Substitutions in a nanobody designed against RsfS

The target is the bacterial ribosomal silencing factor RsfS: MDNISQNEKLSTIVKALDSKRAEDIRIIEIGDLSIVADYFVIANGTSSTQTKALAEEVEFKMSQIGIEPNRTEGYQGATWVVLDYGDIIVHVFYKETRDHYNLERLWSDGKDIDVKQFLPDEPQD

The starting nanobody, numbered sequentially like the target, is: QLQLVESGGGLVQAGGSMRLSCAASRNIDDYVMGWHRQAPGKQRELVAKIRYDRPRYADSVKGRFTISRDNTKNTVYLQMNSLKVEDTAVYYCAAAEGIFAPIYWGQGTQVTVSS

The two are predicted to dock like this:
Amino acid sequence: MDNISQNEKLSTIVKALDSKRAEDIRIIEIGDLSIVADYFVIANGTSSTQTKALAEEVEFKMSQIGIEPNRTEGYQGATWVVLDYGDIIVHVFYKETRDHYNLERLWSDGKDIDVKQFLPDEPQD
Amino acid sequence: QLQLVESGGGLVQAGGSMRLSCAASRNIDDYVMGWHRQAPGKQRELVAKIRYDRPRYADSVKGRFTISRDNTKNTVYLQMNSLKVEDTAVYYCAAAEGIFAPIYWGQGTQVTVSS
């Protein structure tokens, strides 16, 4: 799958999260800081049911373009689901869990990528 | 267990070139391979990495360094051109299998760039 760009993968993930009304979708570019991945995508749901549904929708949409995660974690508890797509790691949190761990602060040296570029039917600033 | 052995370091004049090699003890097809460096008194920093055929570079070396891999020889290379004194560091080979696995490190090779 060398011809599926990172932007196409990020677009698919962001659109999936947005379609299920994920809160506060963030992309942090960490590829110049870490050997393990290039991007973190972070979002939260407001219930464990929504959190699980968000992660499942991401998997569904990615599978439609031929991409499966290398590994997933956290579905059973549905408070912090991690989808490992290799170069992109998706973190879907329950809201309180996101606030507690504050992953964005831990990776504050990364570059924040504007998610609005992937949502073309909304106003872009 | 994956073992990584760096070679090719040494003394080089500013503006010169040097090629580092990293030999792995087994197949590296599924690893992200990378080079990190640590200058005296500084934290270790990523220099370059390569996943399959897709490299990434730190801004400080972009355009001057090239990472490549030869999976048939389980070897990764760092071609360093237009070397500067600030490139002086111990260079470490690293291998990552994924976010849930440990990073494997080599012992390091010294690169010294003299003015």

All structures and binding effects are computed rather than measured, and may be mistaken.

The first variant introduces R54Y and I103L into the starting design, which as the best so far is the template. Binder Arg54 pairs with target Asp2 near the like-charged Lys9, and Ile103 rests on target Ile35 and Val36. Computed against the template, the pair is strongly negative for binding. No reliable pose emerges, so neither substitution can be singled out.

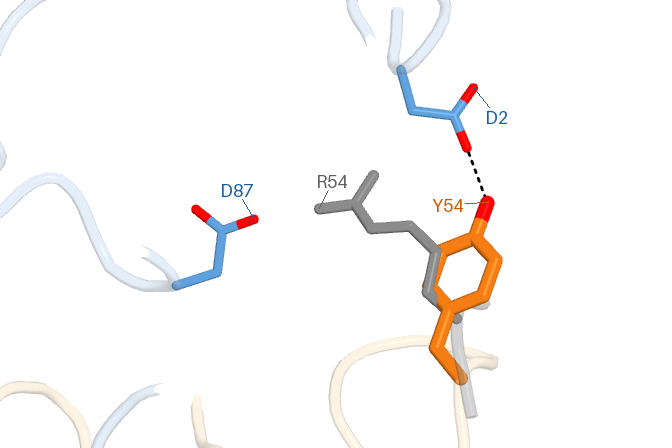
R54Y with target Asp2 and Asp87, showing the old side chain in gray, the new in orange and target residues in blue. Only one of the repeated predictions is pictured each time, with dashes for its possible hydrogen bonds; the text follows the consensus of the predictions, so the two can differ.

G34R and Y57F alter binder residues that only graze target Ile35 and Asp32, respectively. In this variant, the predicted association is far weaker than in the template. The binder cannot be placed with confidence, perhaps because a long, charged arginine fits poorly beside hydrophobic Ile35.

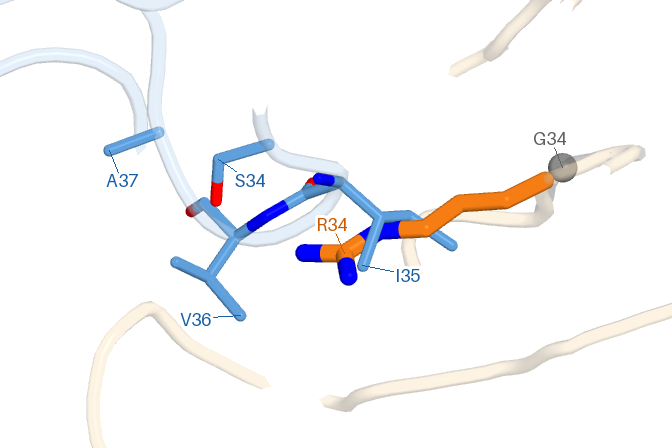
G34R laid onto the template's pose, with target Ser34, Ile35, Val36 and Ala37.

K49W and F100D come next. Binder Lys49 hydrogen-bonds to the backbone of target Gly31, Ser34 and Ala37 and forms a salt bridge with Asp38, while Phe100 lies against target Arg71, Glu73, Val82 and Asp84. These substitutions within the binding region strongly disfavor predicted binding. No dependable pose results; tryptophan probably cannot replace an ammonium group that serves several acceptors at once.

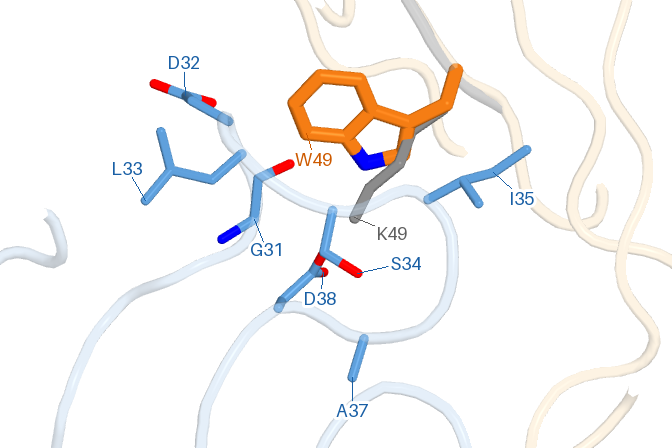
K49W laid onto the template's pose, with target residues including Gly31, Ser34, Ala37 and Asp38.

F100D is then paired with A95M, at an alanine that brushes target Ile35. In terms of binding, the variant is expected to be inferior to the template. Met95 finds no lasting partner, and Asp100 trades aromatic packing for a likely repulsion from target Glu73.

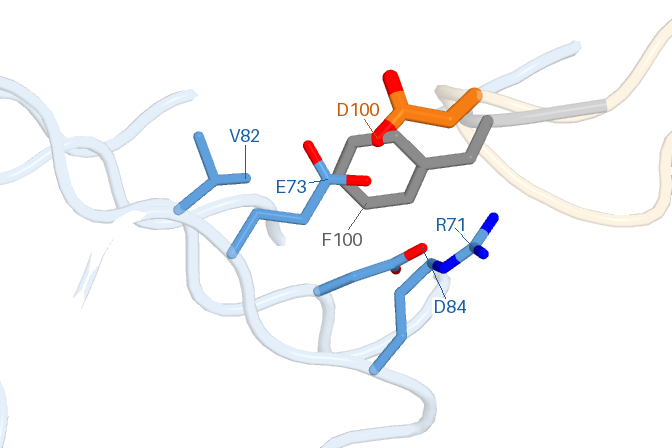
F100D with target Arg71, Glu73, Val82 and Asp84.

V32G removes a CDR1 side chain resting on target Ile35, while R54Y again replaces the CDR2 arginine near target Asp2 and Lys9. The computed effect is positive for binding, and the variant becomes the template. The pose shifts: Tyr54 lies against target Gly86 and Asp87, Tyr52 reaches target Asn70, and Arg51 meets target Val36 and forms a salt bridge with Asp84. Framework residues His36 and Leu46 lose their contacts. Because R54Y also appeared in the first variant, its value may depend on its companion, with glycine perhaps making room for the shift.

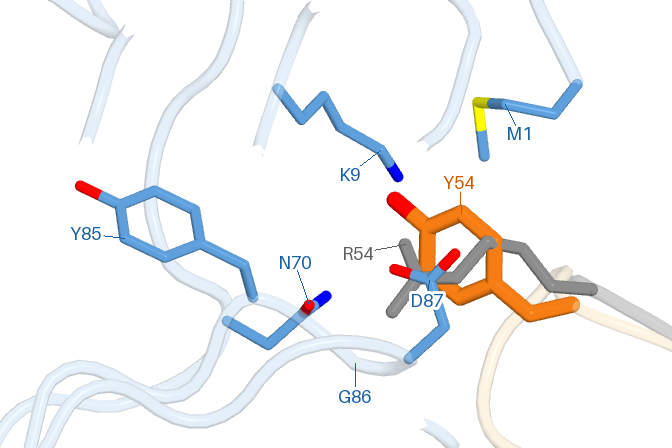
R54Y, with the old binder laid onto the new pose and target residues including Asn70, Gly86 and Asp87.

R51G and Y54P replace the arginine paired with target Asp84 and the tyrosine on target Gly86 and Asp87. The modelled association is weaker than in the template. Neither new residue holds a contact, and the pose moves, separating CDR3 from target Leu103 and Trp107. One or both old side chains probably help orient the binder.

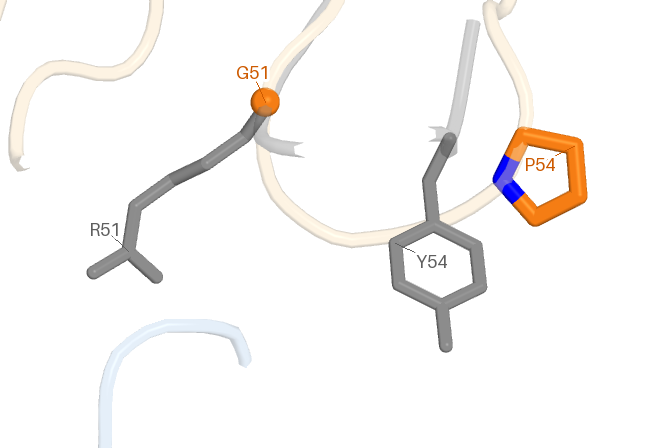
R51G and Y54P, with the old binder laid onto the new pose.

M33V shortens a CDR1 residue that scarcely reaches target Ile35, and D53G removes a CDR2 carboxylate with no steady partner. Together they favor predicted binding and are carried forward. Their own contacts are unchanged, but neighboring Tyr54 now touches and hydrogen-bonds to target Asp2. Glycine may let the loop settle more comfortably, although its contribution is not isolated.

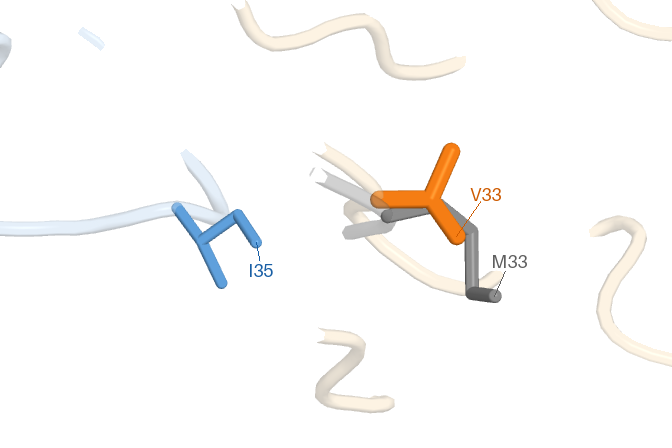
M33V with target Ile35.

K49V and A94M replace the lysine bonded to the target backbone and an alanine marginally touching target Ile35. By prediction, they make the binder far inferior to the template. No credible pose is found, plausibly because valine offers neither the charge nor the hydrogen bonds of lysine.

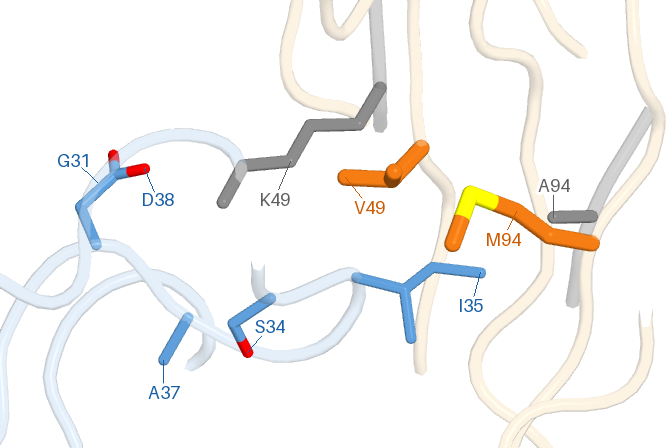
K49V and A94M with target Gly31, Ser34, Ile35, Ala37 and Asp38.

D29V in CDR1 and P55E in CDR2 change residues that make no persistent target contact. Computed against the template, the pair is positive for binding, and both are retained. Neither new residue engages the target, though Tyr54 gains packing against target Met1. The contacts do not readily explain the improvement.

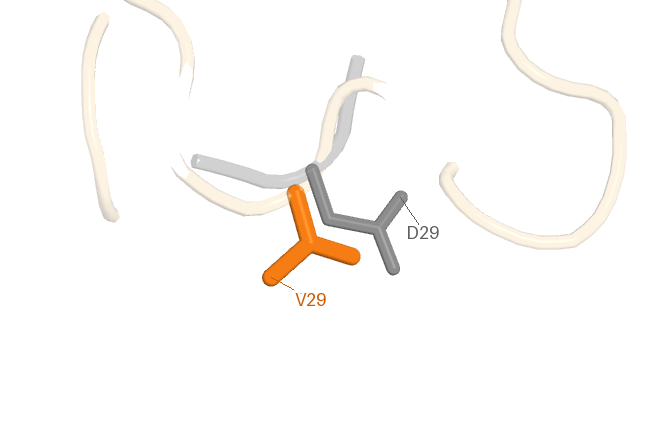
D29V in the binder.

K49Y and Y54H exchange the lysine paired with target Asp38 and the tyrosine covering target Met1, Gly86 and Asp87. In this variant, binding is predicted to be much weaker than in the template. The pose is uncertain, but losing the lysine's polar network is again a likely cause.

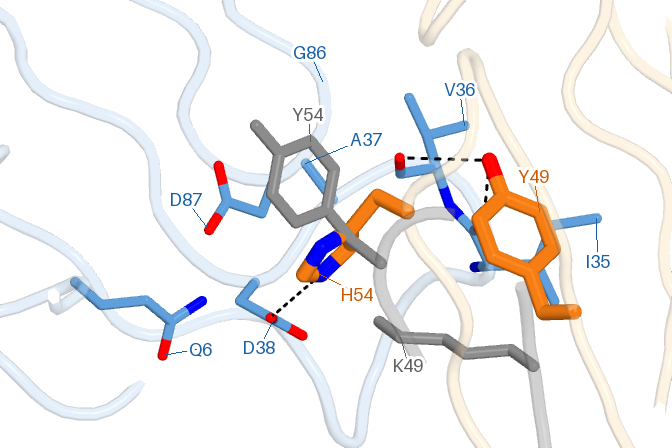
K49Y and Y54H with target residues including Ile35, Asp38, Gly86 and Asp87.

V33L and G34L enlarge adjacent CDR1 residues that lightly touch target Ile35. In the model, these substitutions strongly disfavor binding. Leu34 now presses against Ile35, Leu33 remains peripheral, and Tyr54 loses target Met1. As with the earlier arginine, bulk at position 34 may be hard to accommodate, even when it adds a contact.

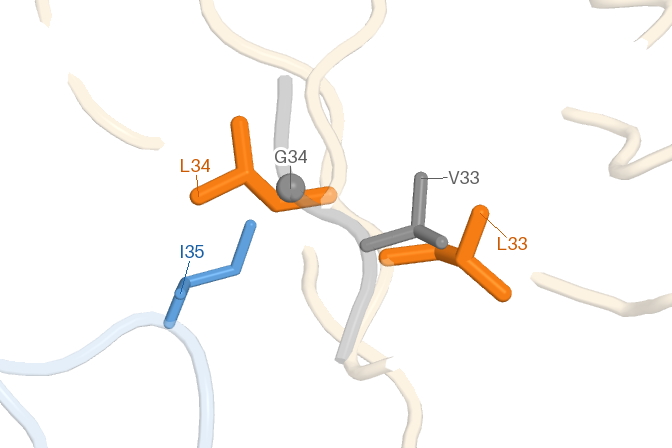
G34L and V33L with target Ile35.

K49T shortens the backbone-binding lysine, and E97D shortens a CDR3 glutamate paired with target Arg71. As a binder, the variant is expected to be far inferior to the template. Asp97 preserves the salt bridge, whereas Thr49 keeps only the packing against target Ile35. Binder Arg56 also leaves target Glu29 and bonds to the Gly31 backbone. The missing polar contacts of Lys49 are the likeliest explanation.

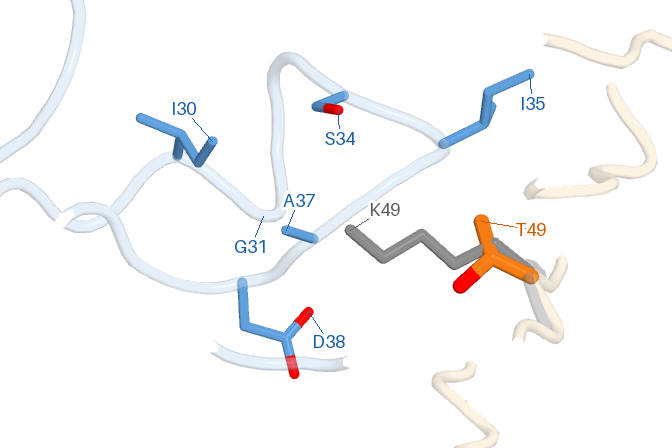
K49T with target Ile30, Gly31, Ser34, Ile35, Ala37 and Asp38.

In CDR3, A96V enlarges an alanine resting on target Ile35, and F100M replaces a ring that by now sits against target Trp80, His91 and Leu103. The computed result is strongly negative for binding. Val96 adds contact with target Val36, but Met100 only skims Trp80, and Ile99 exchanges target Val36 and Trp107 for His91. A flexible methionine probably fills this site less well than a flat ring.

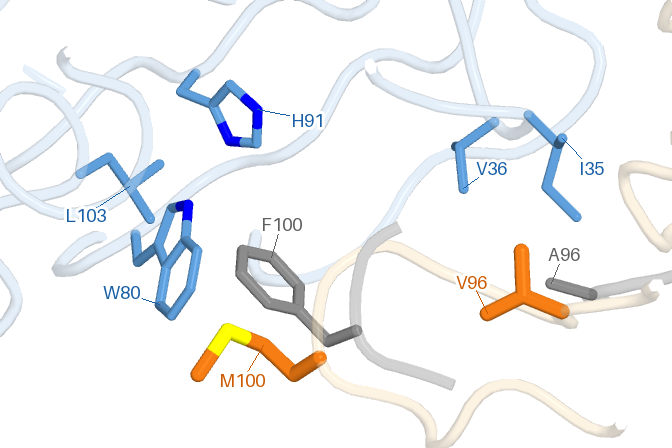
F100M and A96V with target Ile35, Val36, Trp80, His91 and Leu103.

G32A and G98S add side chains to binder glycines, the first grazing target Ile35 and Val36, the second Val36 alone. The predicted association is far weaker than in the template. Ala32 packs against both residues and Ser98 stays marginal, while Tyr54 loses target Met1 and Glu97 loses target Arg71. Even small additions may displace these loops.

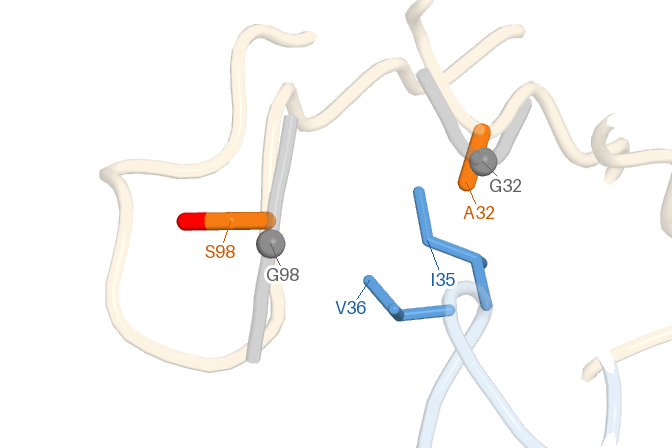
G32A and G98S with target Ile35 and Val36.

K49D reverses the charge facing target Asp38, and G53D restores aspartate where glycine just reaches target Met1. These changes within the binding region heavily disfavor modelled binding. No trustworthy pose remains; Asp49 would presumably repel Asp38, and its carboxylate cannot donate hydrogen bonds to the target backbone.

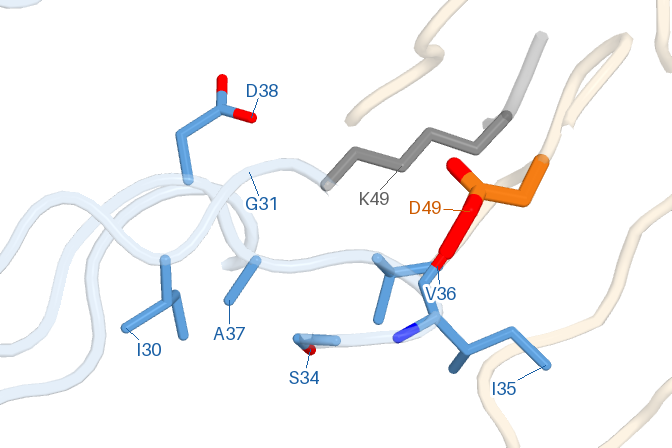
K49D with target residues including Gly31, Ser34, Ala37 and Asp38.

G32A and G53D together replace the glycine beside target Ile35 and Val36 and the one beside target Met1. In terms of predicted binding, the variant is inferior to the template. Ala32 again packs against its target neighbors, and Asp53 has no stable partner. Binder Tyr52 and Arg56 gain polar contacts with target Asp84 and Asp87, respectively, but Lys49 and Tyr54 lose packing against target Gly31 and Met1. The binder may seat less well without one or both glycines.

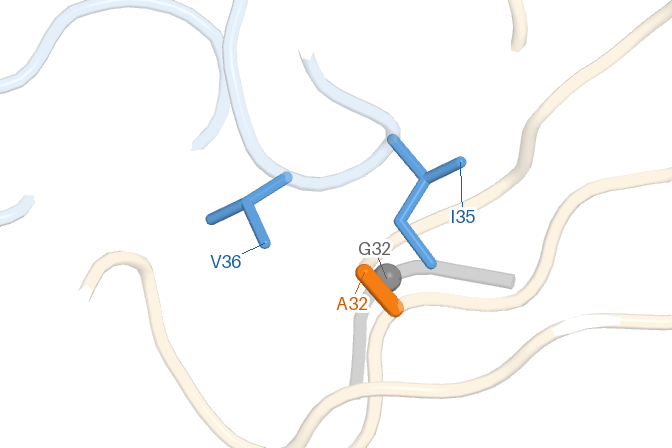
G32A with target Ile35 and Val36.

The best design carries D29V, V32G, M33V, D53G, R54Y and P55E. Its interface is confidently modelled, and it is predicted to bind far better than the starting nanobody. Its sequence is: QLQLVESGGGLVQAGGSMRLSCAASRNIVDYGVGWHRQAPGKQRELVAKIRYGYERYADSVKGRFTISRDNTKNTVYLQMNSLKVEDTAVYYCAAAEGIFAPIYWGQGTQVTVSS

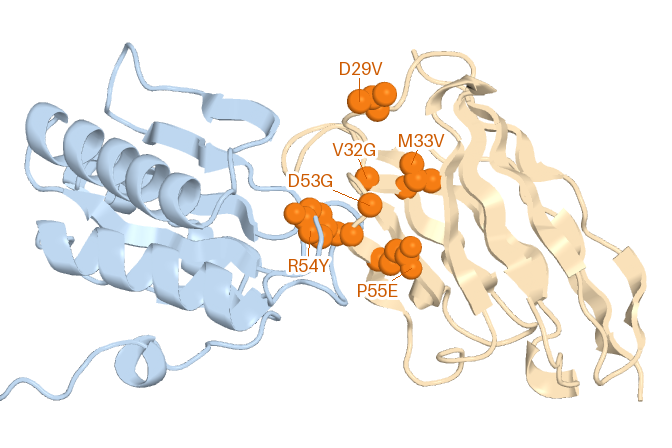
The final complex, with the target pale blue, the binder pale orange and side chains that differ from the start as orange spheres.

The predictions favor a binder that meets the target's acidic residues with positive charges from CDR2. Lys49 appears central, bonding to the backbone of target Gly31, Ser34 and Ala37 and pairing with Asp38; every variant replacing it fares far worse, although each carries a second substitution. Arg56 pairs with target Glu29, Asp32 and Asp38, and Arg51 with target Asp84, while Tyr52 and Tyr54 supply aromatic surfaces around target Gly86.

In CDR3, the favored arrangement has a small Ala96 on target Ile35, an acidic Glu97 opposite target Arg71, an aliphatic Ile99 against target Val36, Phe40 and Trp107, and an aromatic Phe100 against target Trp80, His91 and Leu103. As far as paired substitutions can show, the predictions argue against replacing Lys49 or Phe100, stripping Arg51 and Tyr54, or adding side chains to the binder's glycines at 32, 34, 53 and 98. Extra packing around target Ile35 does not by itself improve predicted binding.